# Design review: a minibinder for a DUF2241 domain-containing protein

The starting design is a 93-residue minibinder that meets its target, a DUF2241 domain-containing protein, with helices 3 and 4 and a C-terminal loop. Every structure and binding effect described here is computed rather than measured.

Target sequence: MSSDTSPSECSLEELISTMQPTLQGPAMVFVTLPPGTQCPAYVQPIMTFREVEGQTLILTAAEAQEAGLPSTYVCRMITLNVHASLEAIGFLAAITARLAKAKLSVNPVSAYYHDHLFVPQDRAQEALNILREMAATAQQSLTSSSMA

Starting binder: GLNVPEEFLQELEREFSKYLSPKGRERVRELLRRIRELLAESRRSSGAEQERVEQEIYGAMLKLFRYVDENSKEARPLVGRKVQEFRGIIFYN

Folding the sequences together gives this model.
């Protein structure tokens, strides 16, 4: 492998090396509601995305159950805690490719402050371990290079 | 483990009571008592059992919020804000 790296490769490994993946919150689910439908006050989606067909919501499984909302994709949220800009190139691609290699489903959300991953509940700890391994490996690689 | 501060529960009781009848206040106290019992059980638990108890805490909290939502239209903005605060607790614990 060449010692010369493009700015995006250097930026990519650095982003991966600095991420601090954290499994956060309870079980979550995806729900869709018709356009213009409002949730009751005790249901506060963590994410809302408006589509022509309706609103996509991510909320706790407890909220969906209590409100009687049909739901799918029981999952957990992992927050990556990395200083990536919305202009970052290749970061989520590397993450999702690695999870795909492990045959893990993932639904990423690139929010203003952080990237979040929604992964199947029963494999959330495995996903977290993979991400931590990725960060540790990248960190070791960068530390070795800078000391040389 | 899930840590819901006692101060938060006391705040819920104090603030929601402003919008409820004496019967509604009694129901809120009952729901909070159950939540406190589950929190204590959670602190004595670990692994899969602790996760099961934490799911019960989430459910019990939602029942409390739903009760207030359904029994006072005027409290609904407050319910929404308290759900958001609870969200912060459960996502950053």
């Amino acid at each position: 492998m060449s010692s010369d790296t493009s700015p995006s490769e250097c930026s990519l490994e650095e982003l991966i090396s600095t991420m601090q993946p954290t499994l956060q919150g309870p079980a979550m689910v995806f729900v869709t509601l018709p356009p213009g439908t409002q949730c009751p006050a005790y249901v506060q989606p963590i994410m809302t995305f408006r589509e022509v067909e309706g609103q996509t919501l991510i909320l706790t499984a407890a909220e969906a159950q209590e409100a009687g909302l049909p739901s799918t994709y029981v999952c957990r949220m992992i927050t990556l805690n990395v200083h990536a800009s919305l202009e970052a190139i290749g970061f989520l691609a590397a993450i999702t490719a690695r999870l795909a290699k492990a045959k893990l489903s993932v639904n990423p959300v690139s929010a203003y402050y952080h990237d979040h991953l929604f992964v199947p509940q029963d494999r959330a700890q495995e996903a977290l371990n993979i991400l931590r391994e990725m960060a540790a490996t990248a960190q070791q690689s960068l530390t070795s290079s800078s000391m040389a | 483990g899930l840590n819901v501060p006692e101060e938060f529960l006391q705040e819920l009781e104090r603030e929601f009571s402003k919008y409820l009848s004496p019967k509604g206040r009694e129901r809120v106290r009952e729901l909070l008592r159950r939540i406190r019992e589950l929190l204590a059980e959670s602190r004595r638990s670990s692994g899969a059992e602790q996760e099961r108890v934490e799911q019960e805490i989430y459910g019990a909290m939602l029942k409390l919020f739903r009760y207030v939502d359904e029994n006072s239209k005027e409290a609904r903005p407050l319910v929404g804000r308290k759900v958001q605060e609870f969200r912060g607790i459960i996502f950053y614990n």

On binder helix 3, Tyr58 rests on the target's Pro26, Leu62 lies against a target helix, and Lys63 and Arg66 form salt bridges with that helix's Glu66. Binder helix 4 runs along the target loop carrying Ala41, Tyr42 and Gln44. Beyond it, the binder's Phe91 sits among the target's Gln24, Gly25, Pro26, Met28, Ile46 and Met77.

Each candidate mutates the incumbent, the best design so far, and is compared with it.

## Helix 4, mid-helix 3 and the C-terminal loop

Under valine 79 to aspartate and glycine 80 to alanine, predicted binding is better. Binder position 79 gives up its packing on the target's Ala41 and Tyr42, while the backbone of Ala80 hydrogen-bonds to the target's Gln44, which the binder's Gln84 releases. Farther away, the binder's Glu51 gains a salt bridge with the target's Arg76, and its Gln55 reaches the target's Gly25 and Pro26. Alanine may steady the helix, but neither mutation is tested alone. This candidate becomes the incumbent.

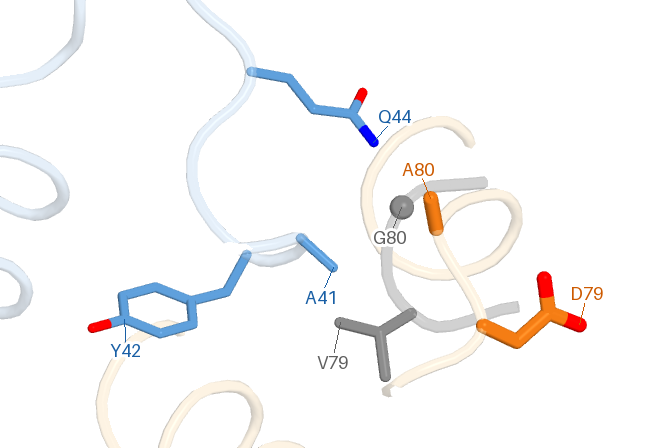
Valine 79 to aspartate and glycine 80 to alanine near the target's Ala41, Tyr42 and Gln44, with old side chains gray, new ones orange and target residues blue. In every panel, a dashed line is a polar contact in that particular model; the description keeps to bonds found in a majority of the models.

The grip of the variant with leucine 62 to valine and arginine 66 to leucine is predicted to loosen greatly. No reliable pose emerges. In the incumbent, both binder residues touch the target's Tyr42 and Glu66, so shorter reach and a lost positive charge are both plausible causes. The pair is dropped.

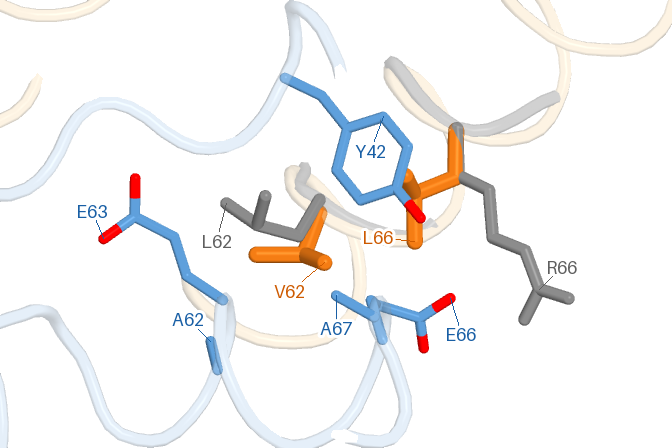
Leucine 62 to valine and arginine 66 to leucine, overlaid on the earlier pose near the target's Tyr42, Ala62, Glu63 and Glu66.

If the binder is mutated from phenylalanine 91 to methionine, it is expected to bind far less strongly. Methionine keeps the target's Pro26 and Met28 and makes a backbone hydrogen bond with Gly25, but loses Gln24, Ile46, Thr60 and Met77. The binder's Glu51 and Gln55 also lose their partners. A flexible hydrophobic chain seems a poor substitute for a broad ring here, and Phe91 stays.

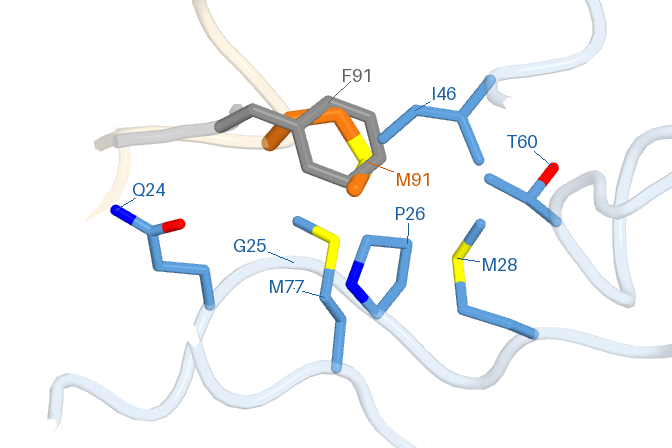
Phenylalanine 91 to methionine among the target's Pro26, Met28, Ile46 and Met77.

Once glutamine 84 to phenylalanine and phenylalanine 91 to lysine are made, the binder is predicted to grip far more loosely than the incumbent. The model cannot place it with confidence. The binder's Gln84 only grazes the target, whereas Phe91 occupies a largely nonpolar patch. A charge in that patch is the likelier problem, though the pairing leaves this unproven. Neither mutation is kept.

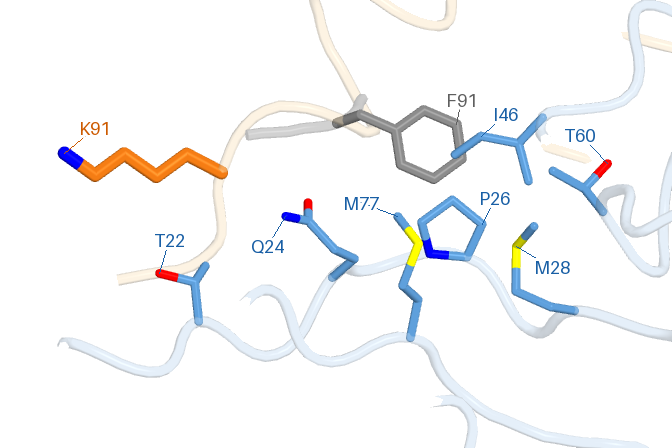
Phenylalanine 91 to lysine, overlaid on the earlier pose near the target's Met28, Ile46 and Met77.

## Opposite the target's Arg76

Under glutamate 51 to lysine, predicted binding is much worse. The incumbent's salt bridge with the target's Arg76 would become a meeting of positive charges. Repulsion is a reasonable inference, though there is no dependable pose to inspect. The incumbent stands.

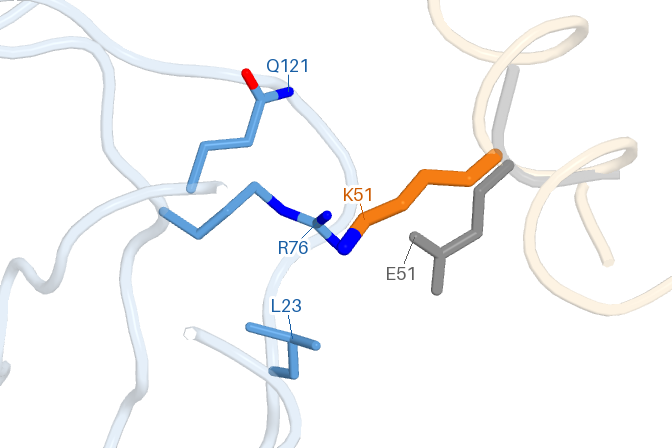
Glutamate 51 to lysine, overlaid on the earlier pose near the target's Leu23, Arg76 and Gln121.

The modelled grip of the glutamate 51 to aspartate variant tightens. The salt bridge with the target's Arg76 persists, so the contacts alone do not explain the gain. The shorter acid may hold its charge in place with less flexibility. Asp51 joins the incumbent.

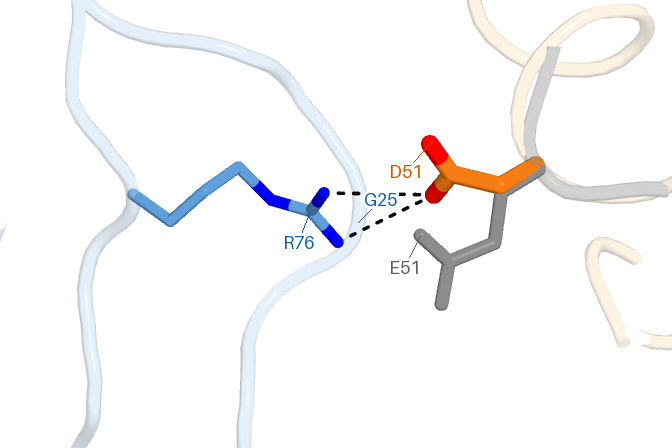
Glutamate 51 to aspartate near the target's Gly25 and Arg76.

## Around the target's Tyr42

If the binder takes aspartate 69 to histidine and aspartate 79 to valine, it is predicted to bind more strongly. His69 touches the target's Ala41 as well as Tyr42, and the restored Val79 packs against Tyr42, where aspartate had no stable partner. The binder's Leu78 leaves this loop, and its Arg66 loses a hydrogen bond to the target backbone. Less charged surfaces plausibly suit the aromatic ring, although the credit cannot be divided. Both mutations carry forward.

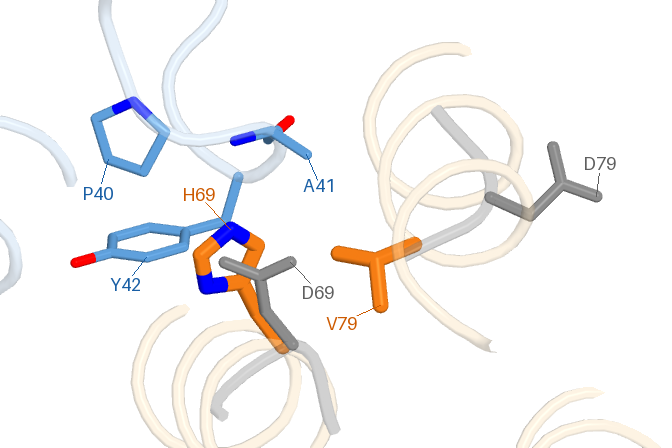
Aspartate 69 to histidine and aspartate 79 to valine beside the target's Pro40, Ala41 and Tyr42.

Once arginine 66 to histidine and tyrosine 92 to leucine are made, the expected grip is about as tight as the incumbent's. His66 still covers the target's Tyr42 and trades the salt bridge to its Glu66 for a hydrogen bond. Leu92 preserves a backbone hydrogen bond to the target's Gln24 and adds contact with Thr22. A polar partner may suffice at binder position 66, unless the mutations offset each other. The incumbent is unchanged.

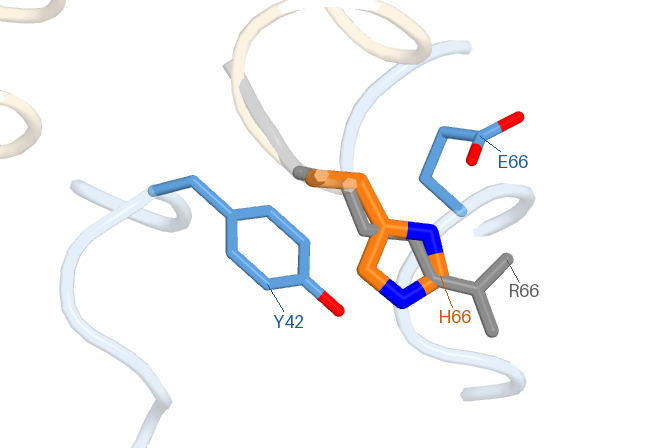
Arginine 66 to histidine beside the target's Tyr42 and Glu66.

## The target's Pro26 loop and the neighboring helix

Under glutamine 55 to leucine and glutamate 70 to leucine, computed binding is far worse. The binder's Gln55 hydrogen-bonds to the backbone of the target's Gly25 and Ala27 and leans on Pro26, while Glu70 hardly reaches the target. Neither leucine finds a lasting contact, and the binder's Asp51 loses its salt bridge. Exposed backbone needs a polar partner, which makes position 55 the likelier cause. The candidate is set aside.

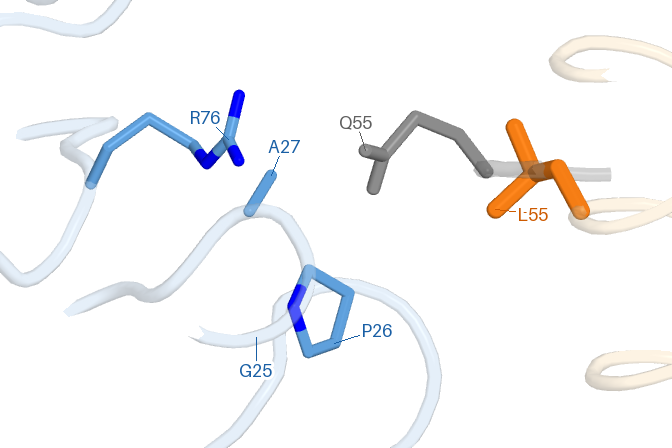
Glutamine 55 to leucine near the target's Gly25, Pro26 and Ala27.

The grip of the variant with tyrosine 58 to valine and valine 79 to tyrosine is expected to loosen sharply. Val58 touches the target's Ala62 instead of Gly25 and Pro26, and Tyr79 only brushes the target's Ala41 and Tyr42. The binder's Gln55 also shifts toward the target's Ala62 and Gln65, suggesting that helix 3 slips. Neither mutation is retained.

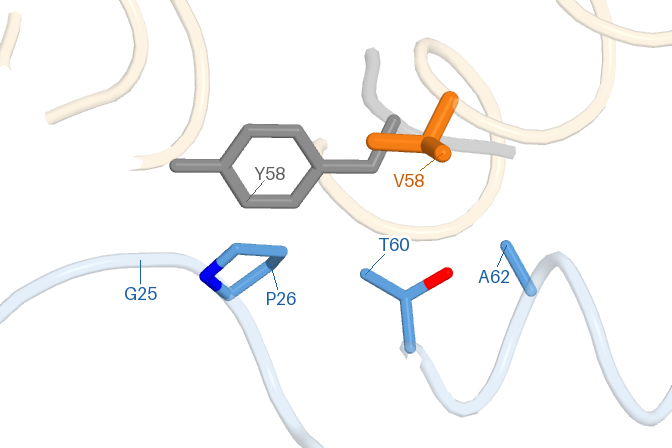
Tyrosine 58 to valine near the target's Gly25, Pro26, Thr60 and Ala62.

If the binder receives tyrosine 58 to glutamate and phenylalanine 91 to arginine, it is predicted to bind much less strongly. Glu58 moves to the target's Thr60 and Ala62, while Arg91 keeps only a glancing contact with the target's Gln24. Both rings that met the target's Pro26 are gone, and a new salt bridge from the binder's Arg87 to the target's Glu63 apparently cannot compensate. The incumbent remains.

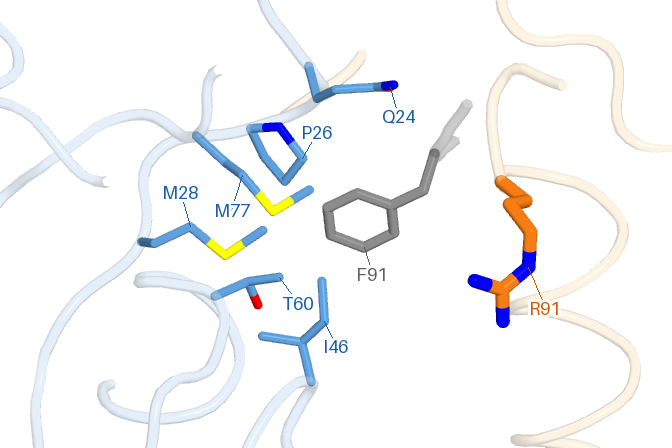
Phenylalanine 91 to arginine near the target's Gln24, Pro26, Met28 and Ile46.

Once leucine 62 to aspartate is made, the modelled grip is looser than the incumbent's. Aspartate still touches the target's Ala62, Glu63 and Glu66, even hydrogen-bonding to the Glu63 backbone, but loses Tyr42. The salt bridge from the binder's Lys63 to the target's Glu66 also disappears. A short acid beside glutamates probably costs both packing and electrostatic fit, so Leu62 stays.

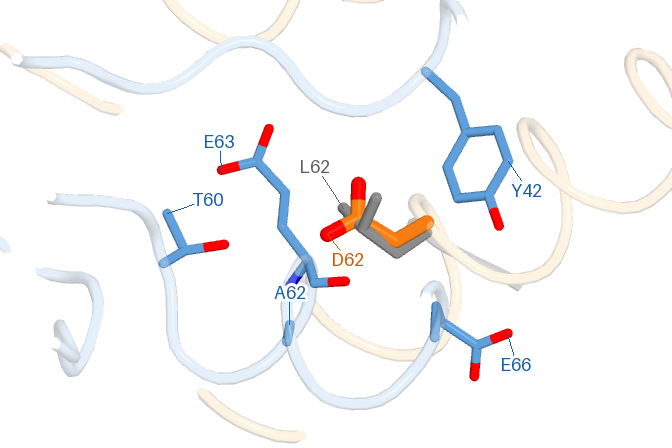
Leucine 62 to aspartate near the target's Tyr42, Ala62, Glu63 and Glu66.

## Helices 3 and 4 around the target's Glu63

Under arginine 87 to glutamate, predicted binding is essentially unaffected. The binder gives up packing on the target's Ile46 and places a negative charge near its Glu63. The contacts do not explain why this is tolerated, though solvent may screen the charges. Arg87 is retained.

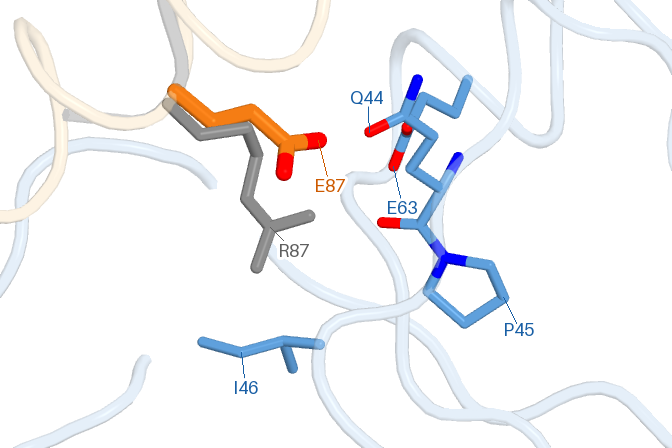
Arginine 87 to glutamate near the target's Gln44, Ile46 and Glu63.

The computed grip of the tyrosine 58 to tryptophan variant loosens greatly. The larger ring keeps the target's Pro26 but exchanges Gly25 for Thr60. The binder's Gln55 loses its hydrogen bond to the target's Gly25, and its Leu62 and Lys63 stop packing against the target's Glu66. The extra bulk seems to unseat helix 3. Tyr58 stays.

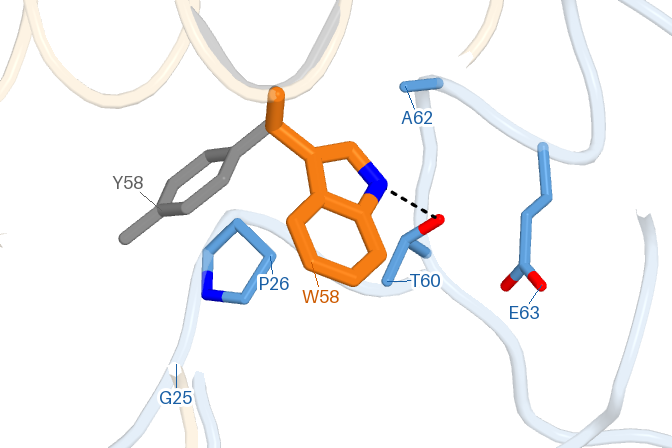
Tyrosine 58 to tryptophan near the target's Gly25, Pro26 and Thr60.

If the binder carries aspartate 51 to leucine and valine 83 to glutamine, it is expected to bind less strongly. Leu51 touches the target's Arg76 but cannot form a salt bridge. Gln83 keeps valine's packing on the target's Tyr42 and Gln44 and adds hydrogen bonds to Glu63 and the Tyr42 backbone. The lost charge pair fits the earlier results at position 51, but glutamine may share the cost. Both are discarded.

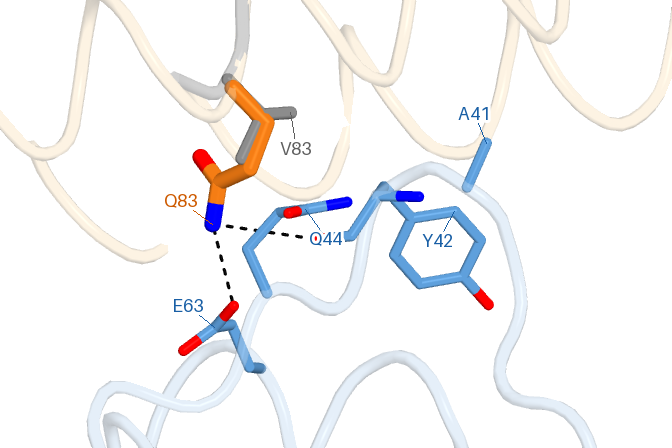
Valine 83 to glutamine near the target's Tyr42, Gln44 and Glu63.

Once tyrosine 58 to threonine and phenylalanine 65 to tyrosine are made, the predicted grip is far looser than the incumbent's. Like valine, Thr58 leaves the target's Gly25 and Pro26 for Ala62, and the binder's Gln55 again loses its bond to Gly25. Binder position 65 only skims the target's Tyr42 with either ring, so suspicion falls mainly on position 58. The incumbent holds.

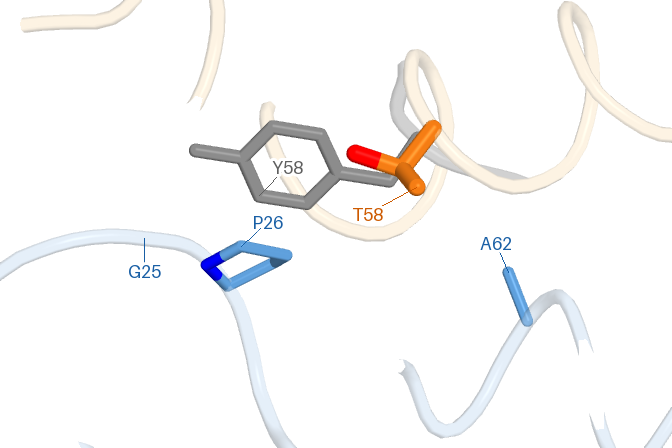
Tyrosine 58 to threonine near the target's Gly25, Pro26 and Ala62.

Under tyrosine 58 to phenylalanine and valine 83 to arginine, modelled binding is far worse. Phe58 preserves the packing on the target's Gly25 and Pro26. Arg83 gains a salt bridge with the target's Glu63 and a hydrogen bond to the Tyr42 backbone, but stops packing on Tyr42. The binder's Leu62 and Lys63 also lose contacts. Arginine may crowd the interface, or the tyrosine hydroxyl may matter in a way the contacts miss. Neither mutation is adopted.

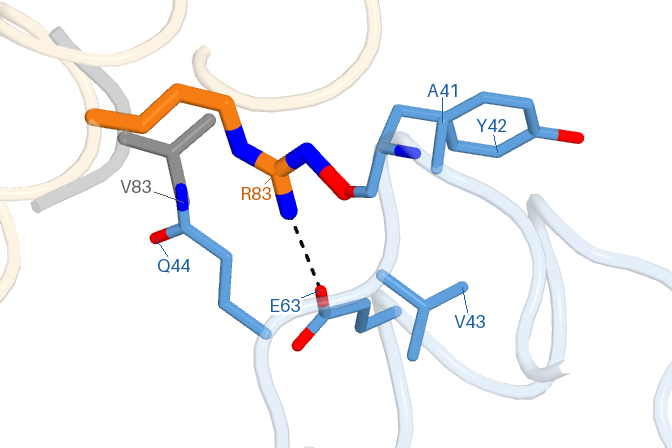
Valine 83 to arginine near the target's Tyr42, Gln44 and Glu63.

## The whole interface

The best design differs from the start by glutamate 51 to aspartate, aspartate 69 to histidine and glycine 80 to alanine. It is predicted to bind far better, with a confidently modelled interface.

Final binder: GLNVPEEFLQELEREFSKYLSPKGRERVRELLRRIRELLAESRRSSGAEQDRVEQEIYGAMLKLFRYVHENSKEARPLVARKVQEFRGIIFYN

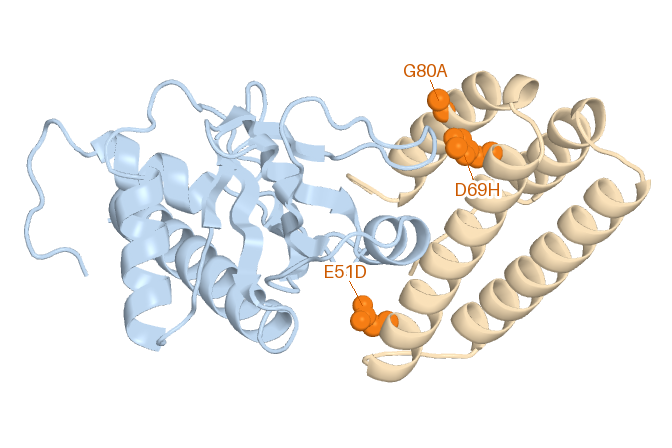
The final complex, with the target pale blue, the binder pale orange and side chains that differ from the start as orange spheres.

The predictions favor phenylalanine at binder position 91, over the target's Met28, Ile46 and Met77, and tyrosine at 58, against the target's Gly25 and Pro26. Every candidate altering either ring is predicted to bind far worse, although only methionine at 91 and tryptophan at 58 are tested alone. Nearby, they favor an acid at binder position 51, preferably aspartate, for the target's Arg76, and probably glutamine at 55 for the target's loop backbone.

Around the target's Tyr42, the favored binder surface combines Leu62, His69, Val79 and Val83 with Ala80 beside the target's Gln44, though most of this evidence comes from paired mutations. The target's Glu66 appears to suit positive or polar partners at binder positions 63 and 66, while positions 87 and 92 look more permissive.

The predictions argue against a positive charge at binder position 51, an acid at 62, extra bulk at 58, and flexible or charged replacements at 91. They also discourage trading established contacts for new polar ones, since several candidates gain hydrogen bonds or salt bridges and are still predicted to bind more weakly.